The target is a CDI immunity protein domain-containing protein from Gammaproteobacteria, and the sequence used here may represent a single domain of it. Its site is largely helical and brings together two stretches of the chain, one near each end.

Target sequence: MDKIYNELFSQSFPSDEQLVEFALKRHGYCMDNGYYGVTYPDDLDEYEREVEGQCIPEGMLRINYWDGSENESLVSERDYLSALKNYLTRKGNKELARCLTAA

The binder is an antibody Fv, which starts as: VH: QVQLVQSGAEVKKPGASVKVSCKGSGYTKTVNFIHWVRQAPGQRLEWIGEILIFNGATKYNQKFKGRVTLTVDISASTAYMELSSLRSEDTAVYYCARLLGKDLGDIWGQGTLVTVSS VL: DVVMTQSPLSLPVTPGEPASISCRSSQSLVDDDGQNDLNWYLQKPGQSPQLLIYGASNRESGVPDRFSGSGSGTDFTLKISRVEAEDVGVYYCMQYYEDPFTFGQGTKVEIK

Computed backbone of the complex, before any changes:
């Protein structure tokens, strides 16, 4: 999982500041034509839930990432936030990492 | 270009309150903290506390807890520090700052002199 | 609270000579990623503090290369290789390892 999170977070978009903003707002994002992204339960519209059958349980979010093929995983929001905090700390972005624990 | 511009100097009597403003550009575009620091004449800098712009969460130096209130008005791009029950030892220059901004460095307001005289 | 102790508190210098300022913390400032949570600031007369060195040894953008920081753990040093007239003011170290953030007493650098 650490390698997956590093790949997800190290893209040119979102920036470190945007990653934190989106996490605090619980607002999903995607890039590279959907190869990378995060989707929260409330990001799904009615068509996606009811016609396409997409489901993201409360307390979970979906990550999309590329490792040579398209991948999709459900992860807990707690684990996602912990991984993002660790990523920011390793980059020396201590003030941004602190934003995640102060919310 | 990010700047922090503070309200002007204040003269207060003991027991009064003071509210210092700190206006900056683009508050809603960052998730950083605004820190408040003061410097009494001839004394070292002293950290008062911080407020997270996103949601108004605060942390206070315990020395000031109970007398200081930090707030933010995102629509006005302005943070506020209110200090109550003023004493003569509260005479100081009060700064707002964005500290530890790795991409933008530190940004300090110009300071606001608060004088408490009996 | 982490206690920050600077020495000397007053440092008269002749222009062109080096200057060295010591800062000691009451506990290690090395964080979980191995960085020292220690900044150096210069407060010129009548001005707000300005950042010189972050993370003990990293020069902030726009700061002349005559300024350098070193040290780790509890002992830190700011050096000015050749003091200029514009370098007068009070120098502070600050720790941001834990709350509350704390500053040293300051070192007043002045031309003698």
């Amino acid at each position: 999982m650490d390698k997956i999170y590093n790949e997800l977070f190290s893209q040119s978009f979102p920036s470190d500041e945007q990653l934190v903003e989106f996490a605090l707002k619980r607002h999903g994002y995607c890039m590279d034509n959907g190869y990378y992204g995060v989707t929260y339960p409330d990001d799904l519209d009615e068509y996606e839930r009811e016609v396409e059958g997409q489901c993201i349980p409360e307390g979970m979010l979906r990550i999309n990432y590329w490792d040579g093929s398209e991948n999709e995983s459900l992860v807990s929001e707690r684990d996602y936030l912990s991984a993002l905090k660790n990523y920011l700390t390793r980059k020396g972005n201590k003030e941004l990492a602190r934003c995640l624990t102060a919310a | 270009q990010v700047q922090l511009v503070q309200s002007g100097a204040e003269v207060k009597k003991p027991g009064a309150s003071v509210k210092v403003s700190c206006k900056g550009s683009g508050y809603t575009k960052t998730v950083n903290f605004i820190h408040w620091v003061r410097q009494a004449p001839g004394q070292r800098l002293e950290w008062i506390g911080e407020i997270l712009i996103f949601n108004g969460a605060t942390k206070y130096n315990q020395k000031f807890k109970g007398r200081v209130t930090l707030t933010v008005d995102i629509s006005a791009s302005t943070a506020y520090m209110e200090l109550s029950s003023l004493r003569s030892e509260d005479t100081a220059v009060y700064y707002c700052a964005r500290l530890l901004g790795k991409d933008l460095g530190d940004i300090w307001g110009q300071g606001t002199l608060v004088t408490v005289s009996s | 609270d982490v206690v920050m102790t600077q020495s000397p508190l007053s440092l008269p210098v002749t222009p062109g000579e080096p200057a060295s300022i010591s800062c000691r913390s009451s506990q290690s400032l090395v964080d979980d990623d191995g960085q020292n949570d220690l900044n150096w600031y210069l407060q010129k007369p009548g001005q707000s503090p300005q950042l010189l060195i972050y993370g003990a040894s990293n020069r902030e953008s726009g700061v002349p290369d005559r300024f350098s920081g070193s040290g780790s753990g509890t002992d830190f040093t700011l050096k000015i290789s050749r003091v200029e007239a514009e370098d007068v003011g009070v120098y502070y170290c600050m720790q941001y390892y834990e709350d509350p953030f704390t500053f040293g007493q300051g070192t007043k650098v002045e031309i003698k």

Numbering is sequential along each chain. Binder residues carry the prefix VH or VL, and residues without one belong to the target. The site spans Glu17 to Lys25 and Asn86 to Ala103, mixing the charged Lys94, Glu95 and Arg98 with the nonpolar Val20, Leu24, Cys99 and Ala102. All structures and effects on binding described here are a prediction model's estimates, presumably reasonable but not measured. Each mutant is made from and compared with the working design, the best one up to that point.

Think of VH Val31 to Ile as a predicted downgrade to binding. The valine rests against target Val20 and Glu21, whereas the mutant cannot be placed on the target with confidence. Isoleucine adds only one carbon, so space here may be tight, although there is no reliable structure to confirm it. Valine stays.

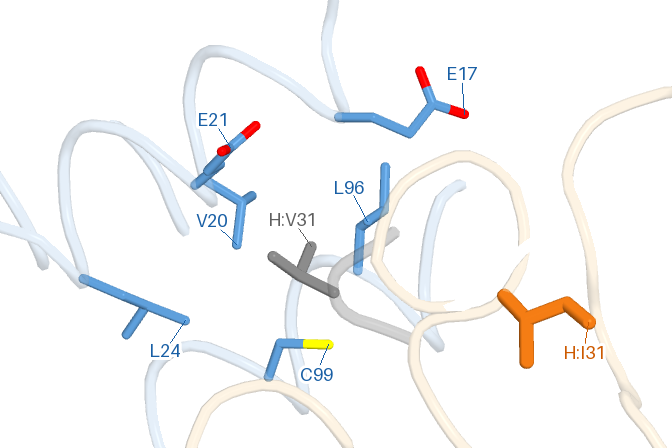
VH Val31 to Ile, laid onto the working design's pose, with the old side chain in gray, the new one in orange and target residues, including Val20 and Glu21, in blue. These views use one predicted model apiece and draw its polar contacts as dashes; the discussion ignores those that don't recur across predictions.

According to the structural model, VH Phe33 to Leu increases binding to the target. The phenylalanine lies against target Glu95, Arg98, Cys99 and Ala102. Leucine gives up Ala102, keeps the others and adds a backbone hydrogen bond to Glu95. Next door, VH Asn32 gains hydrogen bonds to Glu95 and contact with Leu96, while VH His35 loses its bond to Glu95 and VH Val31 its packing. The smaller side chain may let the loop settle differently against the helix. This mutant becomes the working design.

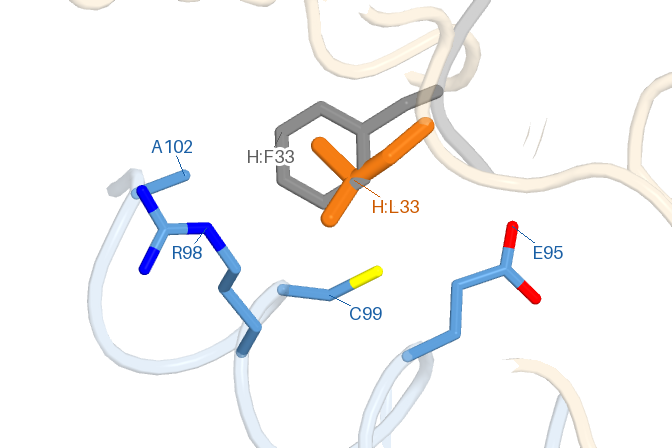
VH Phe33 to Leu, with target Glu95, Arg98, Cys99 and Ala102.

Per the model, binding after VH Arg98 to Asn moves downward relative to the working design. The arginine lies against target Glu95 and forms a salt bridge with it, while asparagine offers only a hydrogen bond. A short, neutral amide is probably a poorer partner for this carboxylate than a long, positive side chain, and the arginine is retained.

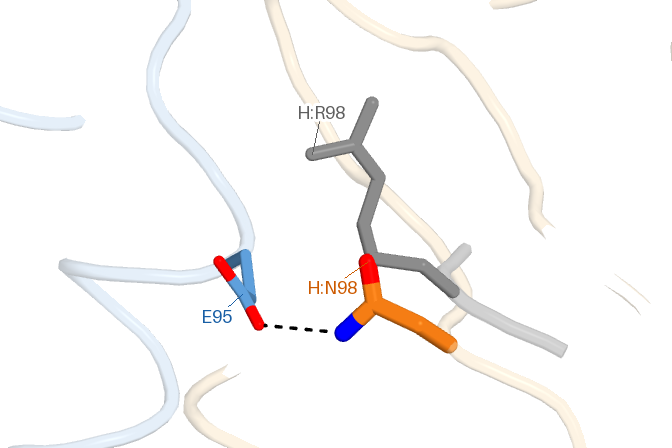
VH Arg98 to Asn beside target Glu95.

The mutant VH Glu50 to Tyr gives a large loss of predicted affinity. The glutamate forms a salt bridge with target Arg98, and with tyrosine the model finds no dependable arrangement of the complex. Removing the countercharge is a likely contributor. The replacement is set aside.

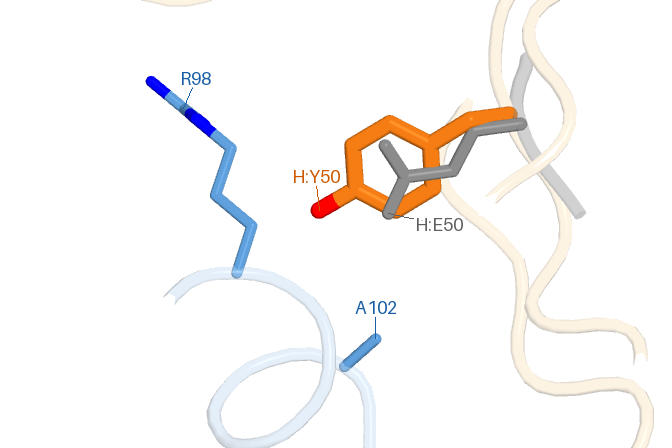
VH Glu50 to Tyr, with target Arg98 and Ala102.

Think of VH Asn32 to Arg as neutral for predicted binding. The asparagine hydrogen-bonds to target Glu95 and touches Leu96, but arginine only grazes Glu95 despite its complementary charge. Meanwhile VH Val31 gains contact with Glu17, Glu21 and Cys99, which may offset the loss. The working design is unchanged.

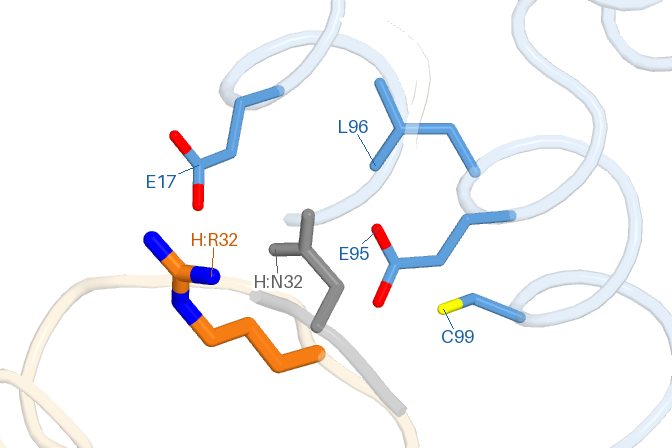
VH Asn32 to Arg among target Glu17, Glu95, Leu96 and Cys99.

According to the structural model, VL Phe101 to Tyr decreases binding. Both rings lie against target Arg98, and the new hydroxyl adds a hydrogen bond to it. Elsewhere, however, VH Asn32 loses its bonds to Glu95 and its contact with Leu96. A hydroxyl must shed water to enter an interface, and the added bond may not repay that cost and the accompanying shift. Phenylalanine remains.

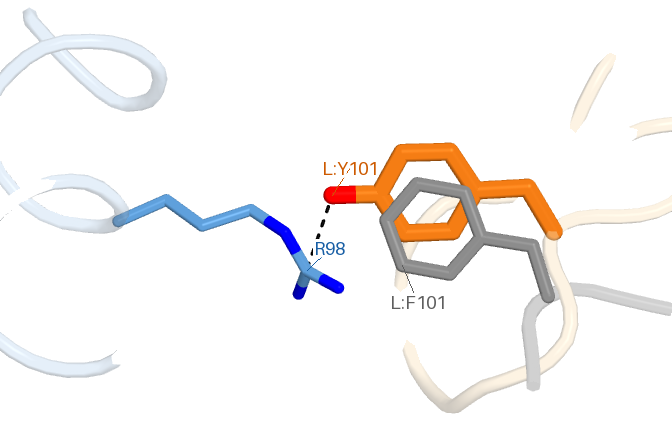
VL Phe101 to Tyr next to target Arg98.

After VL Asp33 to Ser, modelled binding moves neither up nor down. Each side chain touches target Thr89, and the aspartate has no salt bridge to lose, which suggests that its charge contributes little. In the other chain, VH Val31 gains contacts as VH Asn32 loses them. The serine is not carried forward.

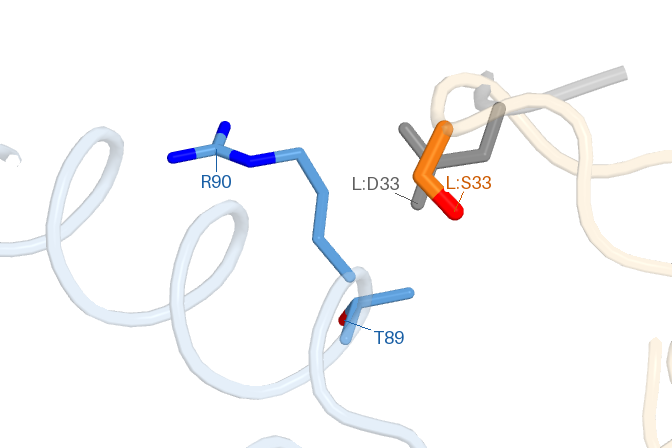
VL Asp33 to Ser, with target Thr89 and Arg90.

The mutant VH Leu33 to Lys shows a steep loss of predicted affinity. Leucine sits among target Glu95, Arg98 and Cys99, while the lysine mutant has no trustworthy placement. Although Glu95 might seem to invite a positive charge, lysine would probably be partly buried close to the target's positive Arg98. The position appears to suit a nonpolar side chain, and leucine is kept.

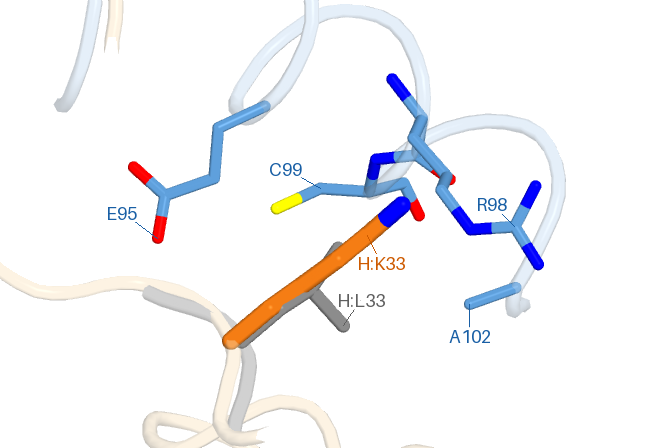
VH Leu33 to Lys, laid onto the working design's pose, with target Glu95, Arg98, Cys99 and Ala102.

Think of VH Phe54 to Val as a neutral replacement in the model. The ring touches target Glu21, Leu24 and Lys25, and valine still reaches Leu24 and Lys25. A small hydrophobic group seems sufficient to cover this patch. With no advantage to the change, phenylalanine stays.

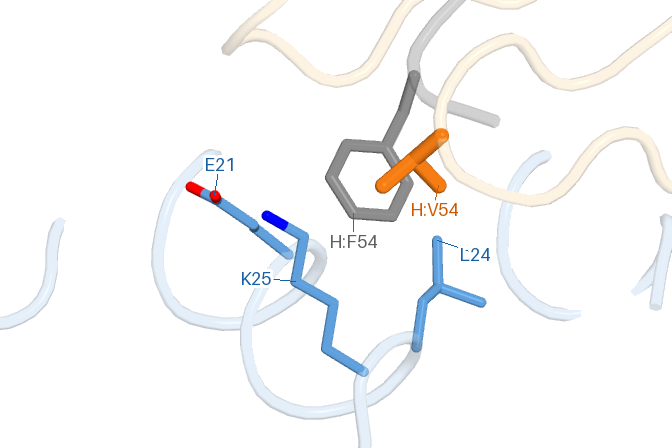
VH Phe54 to Val, with target Glu21, Leu24 and Lys25.

According to the structural model, VH Gly101 to Ser increases binding. Glycine hardly reaches target Glu95, whereas serine forms a hydrogen bond with it. VH Leu100 also comes against Glu95 and VH Val31 against Glu21 and Cys99, while VH Asn32 gives up its bonds to Glu95. A small hydrogen-bond donor near the carboxylate, together with the added packing, plausibly accounts for the gain. The serine joins the working design.

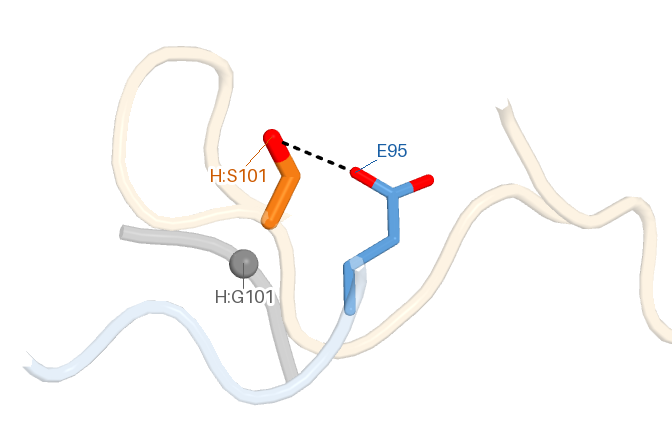
VH Gly101 to Ser beside target Glu95.

Per the model, binding after VH Leu52 to Trp moves sharply downward. Leucine fits against target Leu24 and Cys99, bridging the two stretches of the site, and the tryptophan mutant yields no reliable complex. Both residues are hydrophobic, so the bulk and shape of the indole are the likely difficulty. Leucine is retained.

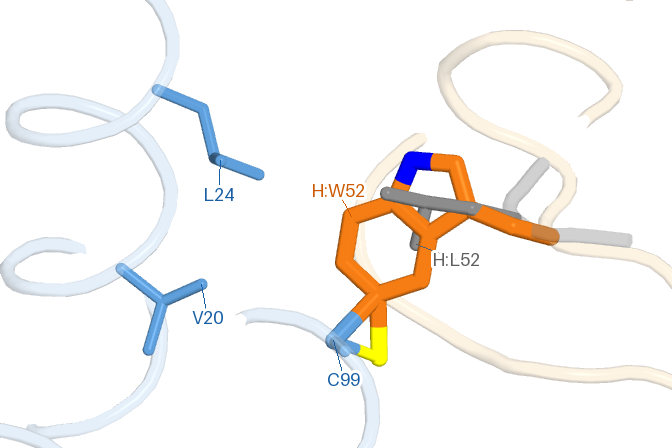
VH Leu52 to Trp, with target Val20, Leu24 and Cys99.

The mutant VL Asp33 to Phe brings a gain in predicted affinity. In the current working design the aspartate touches only target Arg90, while the ring spreads across Asn86, Thr89 and Arg90. Since serine made no difference here, the benefit probably comes from covering more of the helix and not simply from removing a charge. Even polar residues offer carbon surfaces on which a ring can lie. VH Ser101 loses its hydrogen bond to Glu95, but the mutant still becomes the working design.

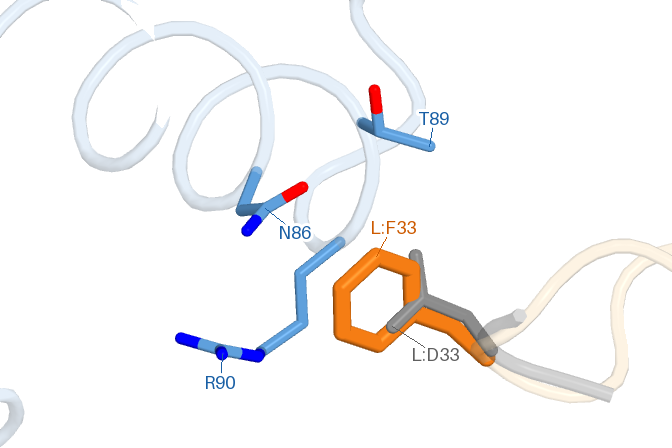
VL Asp33 to Phe, with target Asn86, Thr89 and Arg90.

Think of VH Asn32 to Tyr as a predicted upgrade to binding. By this stage the asparagine only brushes target Glu95 and Cys99, and tyrosine does the same, so the contacts do not explain the result. The tyrosine is carried forward.

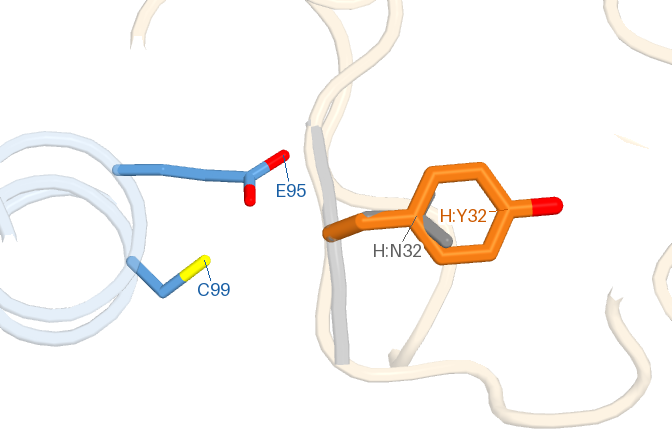
VH Asn32 to Tyr near target Glu95 and Cys99.

According to the structural model, VH Phe54 to Arg decreases binding. Arginine touches target Leu24 and Lys25 just as the ring does, but it brings a positive charge to a leucine and a lysine, probably an unfavorable setting. Contacts also shift nearby: VH Tyr32 gains Leu96 and Cys99, while VH Lys29 loses its packing against Glu17, and VH Val31 against Val20 and Glu21. The replacement is dropped.

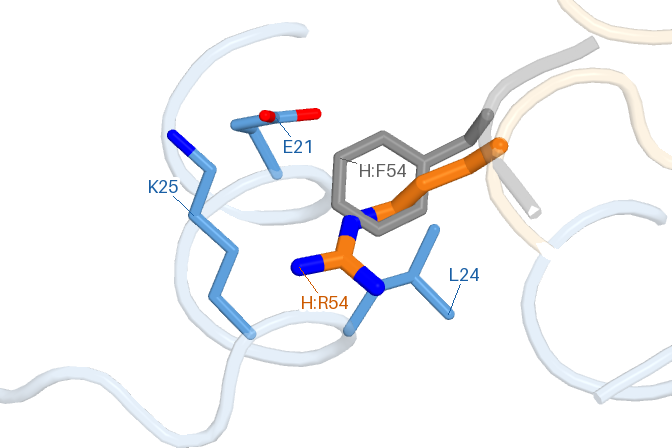
VH Phe54 to Arg, with target Glu21, Leu24 and Lys25.

After VH Phe54 to Leu, modelled binding stays about level with the working design. Leucine keeps the contact with target Leu24 and lets go of Lys25. Taken with the valine and arginine mutants, this suggests that nonpolar character next to Leu24 matters more than size or aromaticity. Phenylalanine remains in place.

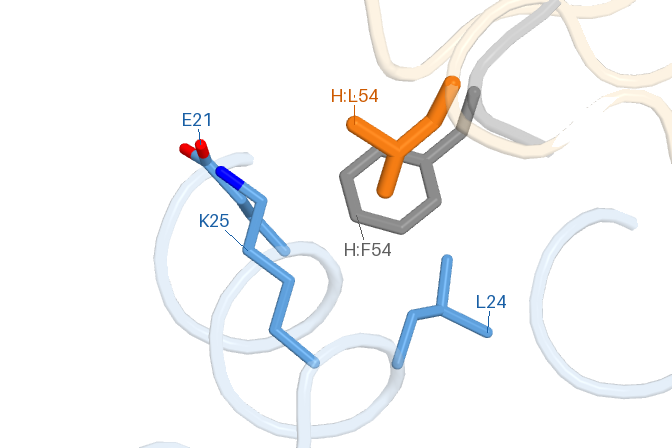
VH Phe54 to Leu, with target Glu21, Leu24 and Lys25.

The mutant VH Lys102 to Gly gives a loss of predicted affinity. The lysine hydrogen-bonds to the backbone of target Lys91 and rests on Asn93, though it also lies near the positive charge of Lys91. Glycine makes no lasting contact. The lost interactions seem to outweigh any relief from repulsion, and glycine may also loosen the loop. Lysine is kept.

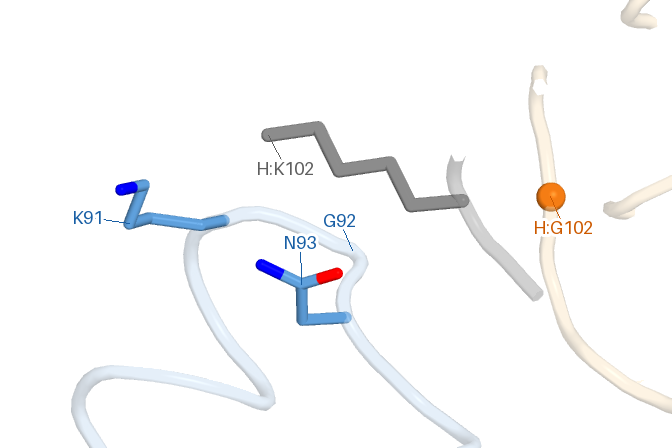
VH Lys102 to Gly, with target Lys91, Gly92 and Asn93.

Think of VH Glu50 to Trp as a downgrade to predicted binding. Tryptophan still lies against target Arg98 but cannot replace the salt bridge. The bridge from VH Arg98 to target Glu95 also disappears, although VH His35 gains a hydrogen bond there. Both aromatic replacements point to a need for the negative charge, but the contacts do not explain why the larger ring does less harm than tyrosine. Glutamate stays.

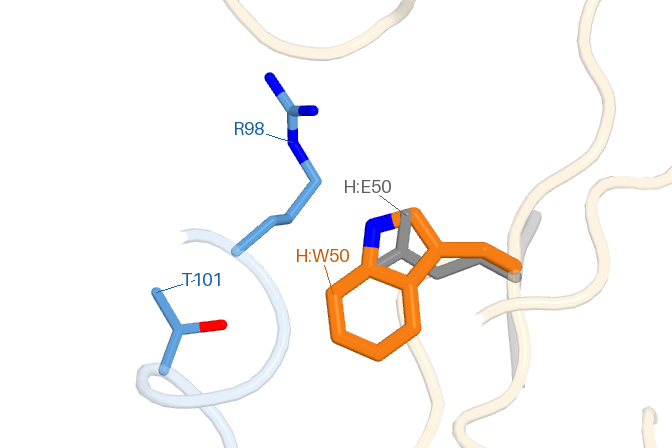
VH Glu50 to Trp, with target Arg98 and Thr101.

The best design of the series combines VH Asn32 to Tyr, VH Phe33 to Leu, VH Gly101 to Ser and VL Asp33 to Phe. Its predicted binding is far better than that of the starting design, and its interface is modelled with confidence.

Final sequence: VH: QVQLVQSGAEVKKPGASVKVSCKGSGYTKTVYLIHWVRQAPGQRLEWIGEILIFNGATKYNQKFKGRVTLTVDISASTAYMELSSLRSEDTAVYYCARLLSKDLGDIWGQGTLVTVSS VL: DVVMTQSPLSLPVTPGEPASISCRSSQSLVDDFGQNDLNWYLQKPGQSPQLLIYGASNRESGVPDRFSGSGSGTDFTLKISRVEAEDVGVYYCMQYYEDPFTFGQGTKVEIK

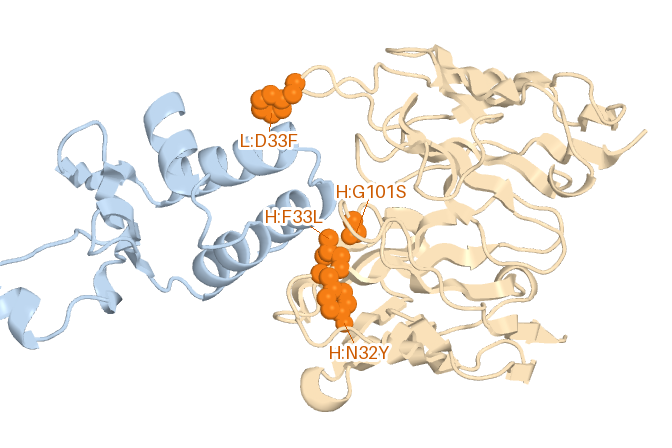
The whole final complex, with the target in pale blue, the binder in pale orange and the side chains that differ from the start as orange spheres.

The predictions favor a binder that answers the charges on the target's last helix. An acid at VH position 50 pairs with target Arg98, and an arginine at VH position 98 pairs with target Glu95. The final model also has salt bridges from VL Asp31 and VL Asp37 to Lys94, from VL Asp99 to target Arg98 and, across the site, from VH Lys29 to Glu17, although no mutant tests these. Lysine is preferred to glycine at VH position 102, where it reaches the backbone of Lys91.

Around target Val20, Leu24 and Cys99, the predictions favor nonpolar side chains of modest size, namely VH Val31, VH Leu33 and VH Leu52. VH position 54 accepts phenylalanine, leucine or valine, and VL position 33 does best with a ring lying across Asn86, Thr89 and Arg90. VH Ser101 and VH Tyr32 are favored too, though neither has a firm target contact in the final model. The changes to avoid are extra bulk at VH positions 31 and 52, positive charge at VH positions 33 and 54, a hydroxyl on VL Phe101, and removal of the charges at VH positions 50 and 98.